Engineer: Here is the starting design, a nanobody against the ribonuclease P protein component from Alphaproteobacteria.

Target: MTRLTRRSEYLAANGGKRAPMPGFVLLVRAREDADPTMRIGITVSKKVGNAVARNRVKRRFRALAREVLPAAGIAGADHVLIGRTSAIERPYESLKTELVKALRKVTR

Nanobody: QVQLVESGGGLVQPRGSLRLSCAASGFSISNFLMSWYRQAPGKEREMVSTISATGRATNYSDSVKGRFTISRDNAKNTVYLHMNSLKPEDTAVYYCNAGGYRGIPWGQGTQVTVSS

Computed backbone of the complex, before any changes:
Amino acid sequence: MTRLTRRSEYLAANGGKRAPMPGFVLLVRAREDADPTMRIGITVSKKVGNAVARNRVKRRFRALAREVLPAAGIAGADHVLIGRTSAIERPYESLKTELVKALRKVTR
Amino acid sequence: QVQLVESGGGLVQPRGSLRLSCAASGFSISNFLMSWYRQAPGKEREMVSTISATGRATNYSDSVKGRFTISRDNAKNTVYLHMNSLKPEDTAVYYCNAGGYRGIPWGQGTQVTVSS
């Protein structure tokens, strides 16, 4: 599992499947390269708060992705988590349950 | 319910051919990379081949390059593995997979046995 490093990769994910959750929006885009590697990108809206708040959400989402995506992620896809304001205070176990639910929704 | 069903395995002589099928139900394969894996007794499951969502790009493990061909028919929701020039070391249970958590479980697989 690797990270998205380019803005174009984040923008391309908007063409994929979308699952909104209370703490984030999940985007998943299957790539056309036959590479089974999963990739992860994290963005946090400026509406979430100041830099401290946004960095806290990013740190939490990195931990969440590392825990969940190896077993439940979509092979050969780019995954983007877009943080929402409620993610600041939302319990980690709630975010985890929601990410699993979001991944299930995008595989339907 | 979401399901993958492999078929087309069997007993075949060396240098023979087989065509495996993987029928998906409960979801569309058209948005997903699809893969074939195999597992021989006492060994870890290994990737054999992958195909991109549209079928435009493919990959193969070194052990099967030039002998196996992965293809897909998104309209039939099915993935294929055409196996030629089969060798005894190709003996394994073959599985297809679309990735994902709990939404796309592994199937039962299909046994391929290559012996004289």

How does it sit?

Analyst: Structures and outcomes here are all computed from modelled interfaces, not measured. Numbering is sequential along each chain, with no antibody scheme. In the binder's CDR2, S52 and T54 hydrogen-bond to target E32, A57 rests on target D33, and T50 and N59 bond to target A34's backbone. In CDR1, F32 lies against target I74 and T107, and L33 against target A34 and G76. In CDR3, Y101 meets target A72, while R102 sits near the target's likewise positive R104.

Engineer: Is binder variant L33→K/T54→D/G99→L/Y101→W better, worse or the same as this incumbent?

Analyst: Predicted to be far worse, with no reliable pose. Aspartate may repel target E32, which T54 bonds to, and lysine puts a charge into a nonpolar contact, but neither substitution is isolated.

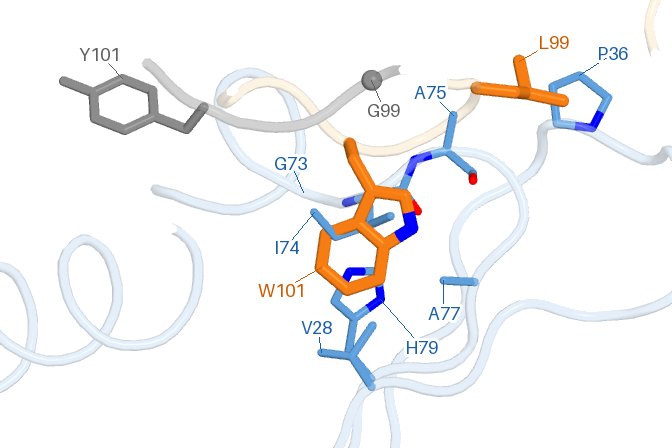
Y101→W and G99→L overlaid on the earlier pose near target G73, I74 and A75, with old side chains gray, new ones orange and target residues blue. These views use one predicted model apiece and draw its polar contacts as dashes; only those that persist from model to model count as bonds in the text.

Engineer: Tell me whether L33→H/T50→M/A53→H/G100→W affects binding.

Analyst: It seems to: predicted binding weakens greatly, and the placement becomes uncertain. Methionine lacks T50's hydroxyl for bonding to target A34, and bulk at the formerly small 53 and 100 might crowd the interface.

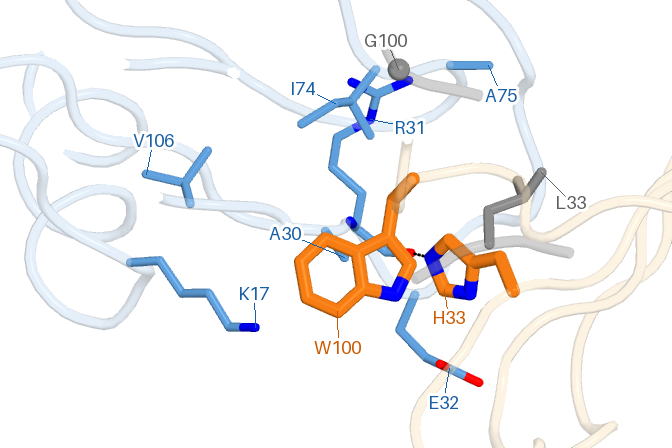
L33→H and G100→W with target E32, I74 and A75.

Engineer: F32→H/S52→T/T54→V/N59→E: good idea or bad idea?

Analyst: Bad idea by the prediction; binding drops sharply and no dependable pose emerges. Every residue bonding to target E32 changes, and glutamate arrives near that acidic loop, either of which could contribute.

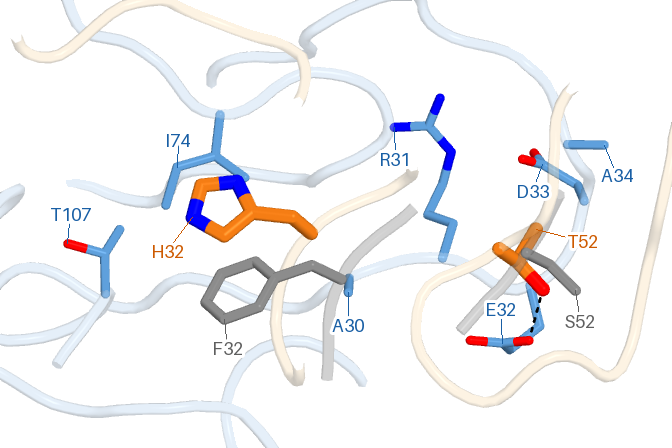
S52→T and F32→H with target E32, I74 and T107.

Engineer: How does L33→Y/T58→A/Y101→E compare with the incumbent?

Analyst: Far worse in the model, which cannot place it confidently. Tyrosine may fit poorly where L33 meets target A34 and G76, and glutamate replaces the ring against target A72.

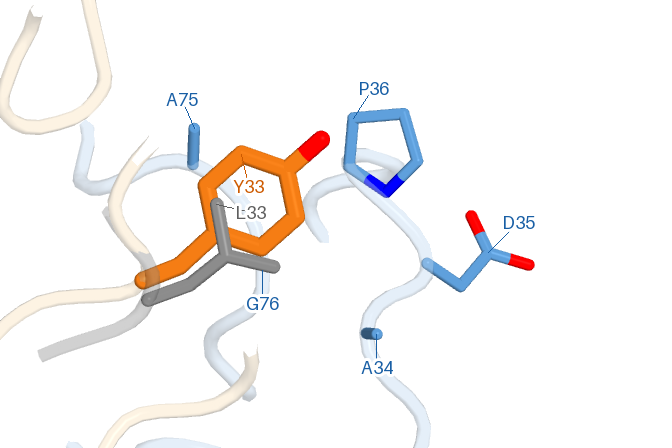
L33→Y with target A34, P36 and G76.

Engineer: Does L33→F/T50→Q/Y101→F affect binding?

Analyst: It seems to: predicted binding falls steeply, without a settled pose. Position 101 only loses a hydroxyl, so I suspect the larger residues at 33 and 50, both facing target A34.

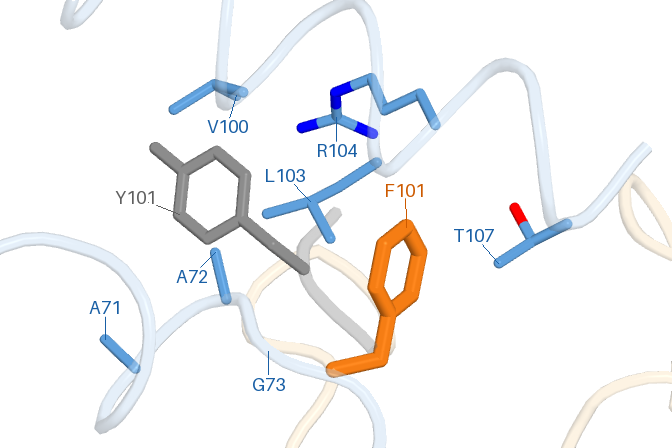
Y101→F with target A72, L103 and T107.

Engineer: Is N59→W/G99→S/G100→L a good idea?

Analyst: No, predicted binding drops. Tryptophan gives up N59's bond to target A34, while S99 and L100 only graze the target around G73. Binder A57 gains contact with target A34, apparently too little to compensate.

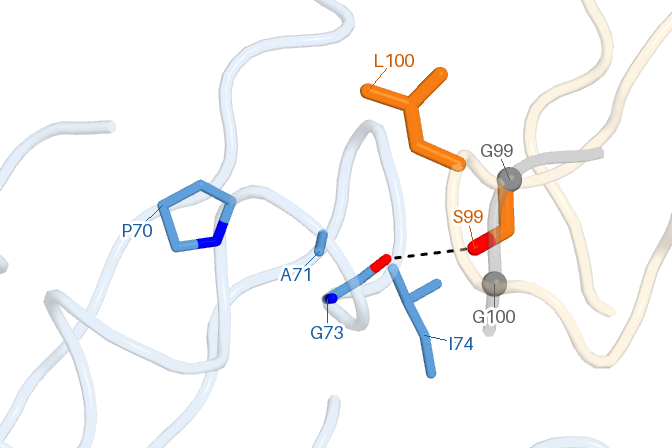
G100→L and G99→S near target A71, G73 and I74, with the old binder overlaid on the new pose.

Engineer: Is A57→L/G100→F/Y101→F better, worse or the same?

Analyst: Worse, as computed. L57 keeps the contact with target D33, F100 reaches target I74 and T107, and binder G99 gains a backbone bond to target A75. Position 101 leaves target A72, a loss that may outweigh those gains.

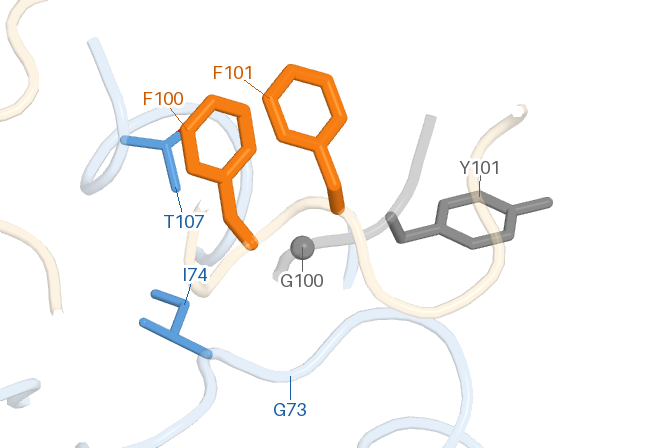
Y101→F and G100→F near target I74 and T107, with the old binder overlaid on the new pose.

Engineer: Tell me whether T50→L/Y101→R/I104→M changes binding.

Analyst: It doesn't appear to in the prediction, so the incumbent stays. Position 50 trades its hydrogen bond for packing on target P36. R101 gives up target A72 and skims target T107, binder R102 settles against target A71, and M104 remains unengaged. Gains and losses may cancel.

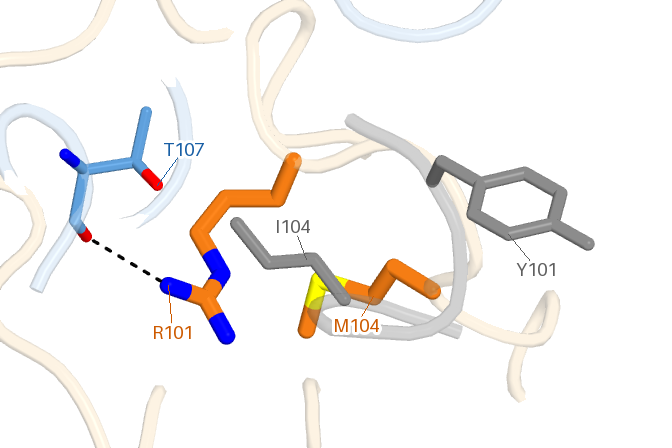
Y101→R and I104→M near target T107, with the old binder overlaid on the new pose.

Engineer: T54→L/N59→M/G100→Y/Y101→N: good idea or bad?

Analyst: Good idea: predicted affinity rises, and this becomes the incumbent. Leucine loses T54's hydroxyl, but the backbone at binder 53, 54 and 56 now bonds to target E32, plausibly cradling its carboxylate. Binder R102 also moves away from target R104. M59, Y100 and N101 touch only lightly, and no single substitution can take the credit.

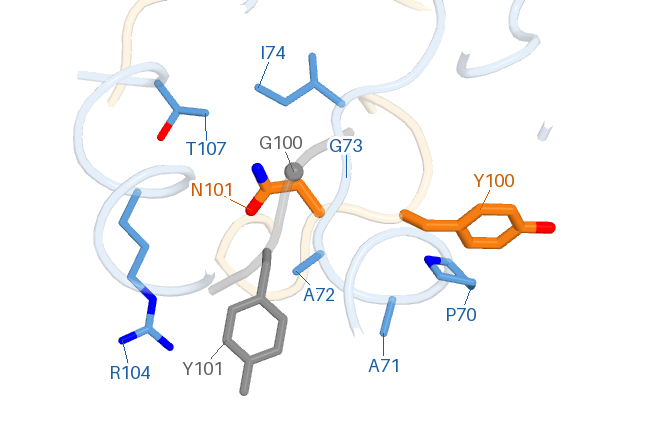
Y101→N and G100→Y with target A71, A72 and G73.

Engineer: Is M59→N alone better, worse or the same?

Analyst: About the same in the model, so M59 stays. Both residues just brush target A34, and asparagine's original bond doesn't return. Methionine probably contributes little to the previous step's gain.

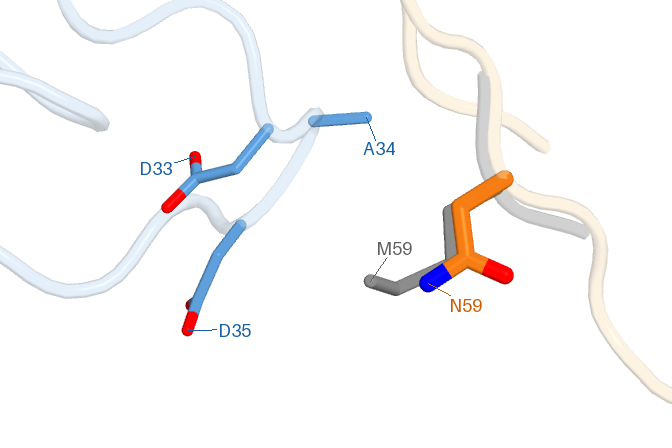
M59→N with target D33, A34 and D35.

Engineer: Does L33→F/Y100→H/N101→S make a difference?

Analyst: It seems to: predicted binding weakens greatly. Position 33 shifts off target A34 toward A75 and G76, binder M47 loses target P36, and T50 loses its bond to target A34. H100 and S101 contribute little contact, though binder N31 gains a bond to target V106's backbone. The ring at 33 may be displacing its neighbours.

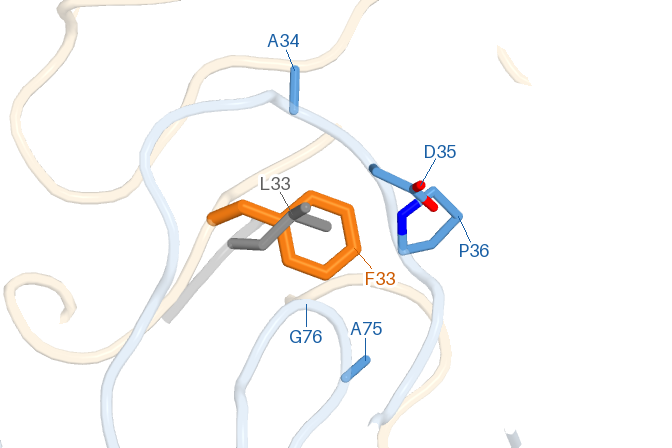
L33→F with target P36, A75 and G76.

Engineer: Good idea or bad: F32→L/T58→D/Y100→R/N101→S?

Analyst: Bad idea; predicted binding plunges, leaving no trustworthy pose. Aspartate lands near the target's acidic loop, and the ring against target I74 and T107 goes, but the contacts don't identify a cause.

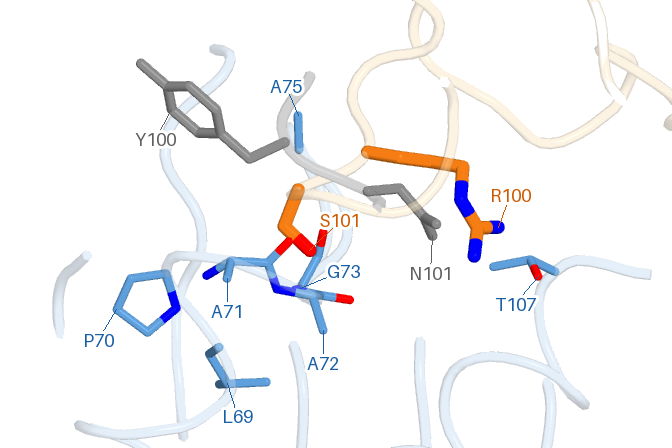
Y100→R and N101→S overlaid on the earlier pose near target A71, A72 and G73.

Engineer: Where does S52→Y/G55→E/Y100→M/N101→S stand against the incumbent?

Analyst: Predicted far worse, with its placement unresolved. Tyrosine is probably too large to reproduce S52's bond to target E32, and E55 brings a like charge beside it.

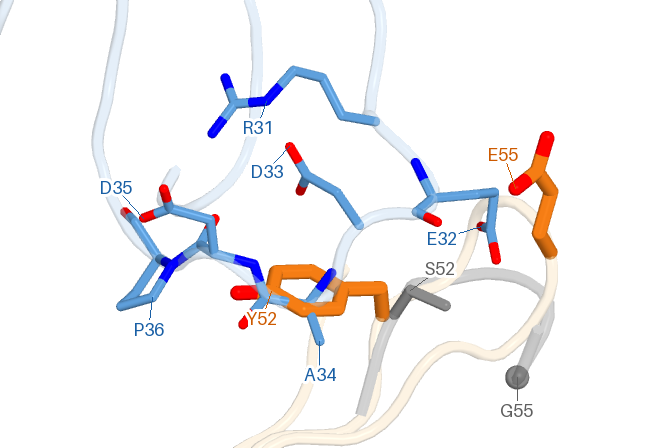
S52→Y and G55→E overlaid on the earlier pose near target E32 and D33.

Engineer: Tell me whether S52→Q/L54→V/A98→I affects binding.

Analyst: It seems to: predicted binding is much weaker, and no convincing pose forms. Longer glutamine and beta-branched valine could distort the loop around target E32, while isoleucine adds bulk near target A75.

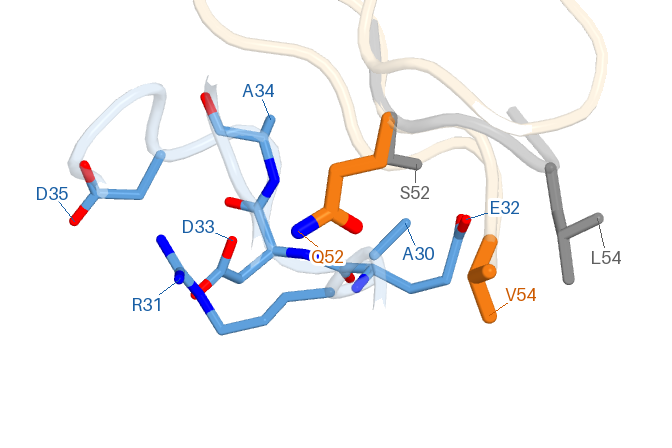
S52→Q and L54→V overlaid on the earlier pose near target R31, E32 and D33.

Engineer: G103→F: good idea or bad idea?

Analyst: Good idea: predicted affinity rises greatly, giving a new incumbent. Glycine makes no lasting contact, whereas the ring nestles against the target's helical residues A72, V100, L103, R104 and T107. This substitution stands alone, and covering that largely nonpolar patch is the likely reason. Elsewhere, binder G55 gains a backbone bond to target E32, L33 reaches target G76, and T50 swaps its bond to target A34 for packing.

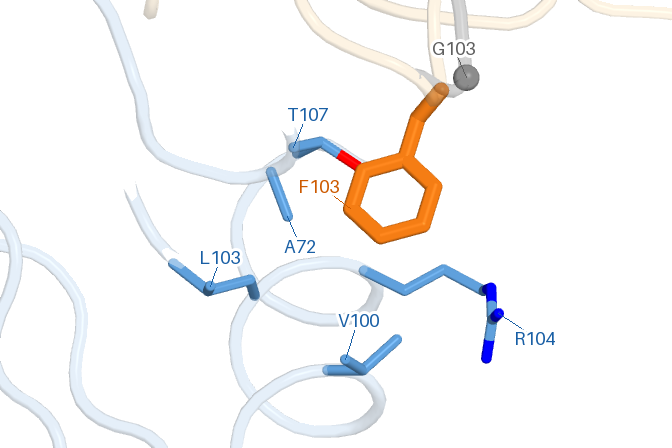
G103→F with target A72, V100, L103, R104 and T107.

Engineer: Is S28→T/F32→L/R102→I better, worse or the same?

Analyst: Better, as predicted, and it becomes the incumbent. Binder R102 lies near target R104 again in the preceding design. Isoleucine removes that like charge while keeping the backbone bond to target A71 and packing on A71 and A72, which may explain the gain. T28 skims target T107, L32 holds target I74 and T107 more loosely than phenylalanine, and G55's bond disappears.

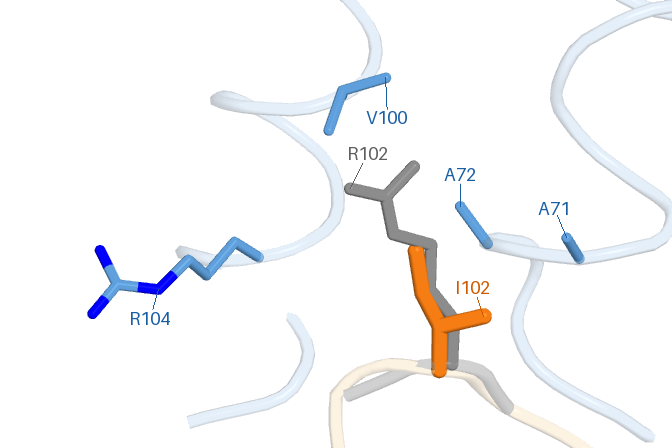
R102→I with target A71, A72 and R104.

Engineer: Does L32→I/L54→I/R56→Y affect binding?

Analyst: It seems to: predicted binding weakens greatly. Positions 54 and 56 lose their backbone bonds to target E32, I32 loses its light contacts, and binder N101 no longer bonds to target A72 and G73. T50's restored bond and some new packing by M59 and Y100 apparently cannot offset that.

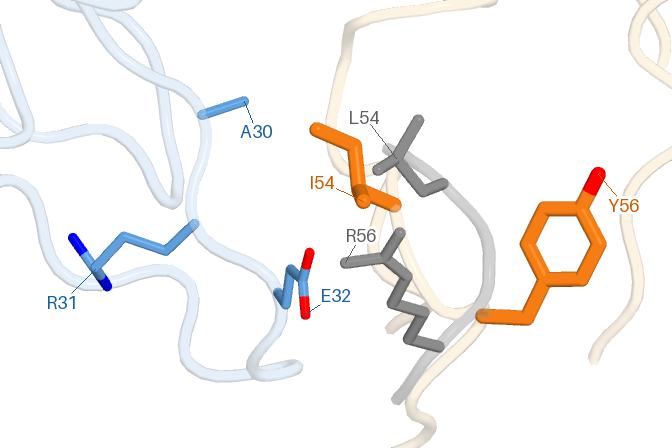
L54→I and R56→Y with target A30, R31 and E32.

Engineer: Which design is best overall?

Analyst: The incumbent, carrying S28→T/F32→L/T54→L/N59→M/G100→Y/Y101→N/R102→I/G103→F. It is predicted to bind far better than the start, with a confidently modelled interface.

Final design: QVQLVESGGGLVQPRGSLRLSCAASGFTISNLLMSWYRQAPGKEREMVSTISALGRATMYSDSVKGRFTISRDNAKNTVYLHMNSLKPEDTAVYYCNAGYNIFIPWGQGTQVTVSS

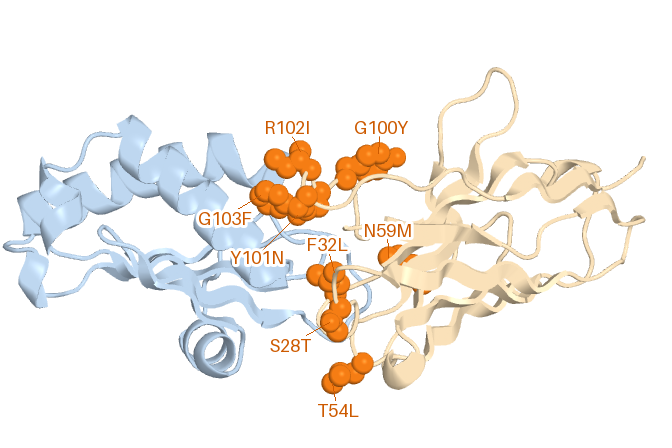
The whole final complex, with the target pale blue, the binder pale orange and side chains that differ from the start as orange spheres.

Engineer: What does this target want from a binder?

Analyst: The predictions favor anchoring both its acidic loop and its helical patch. Target E32 suits a small hydroxyl at binder 52 and backbone bonds from 53, 54 and 56, with leucine at 54. The patch suits an aromatic ring at binder 103, the clearest single gain, beside an uncharged, nonpolar 102 and an N101 that bonds to the target's backbone. Between them, binder L33 covers target A34, P36 and A75, while position 59 accepts methionine or asparagine.

They disfavor acidic residues near target E32 and D33, positive charge beside target R104, larger residues at binder 52, valine or isoleucine at 54, and rings or charge at 33. Those cautions are inferences, since each comes from substitutions made together.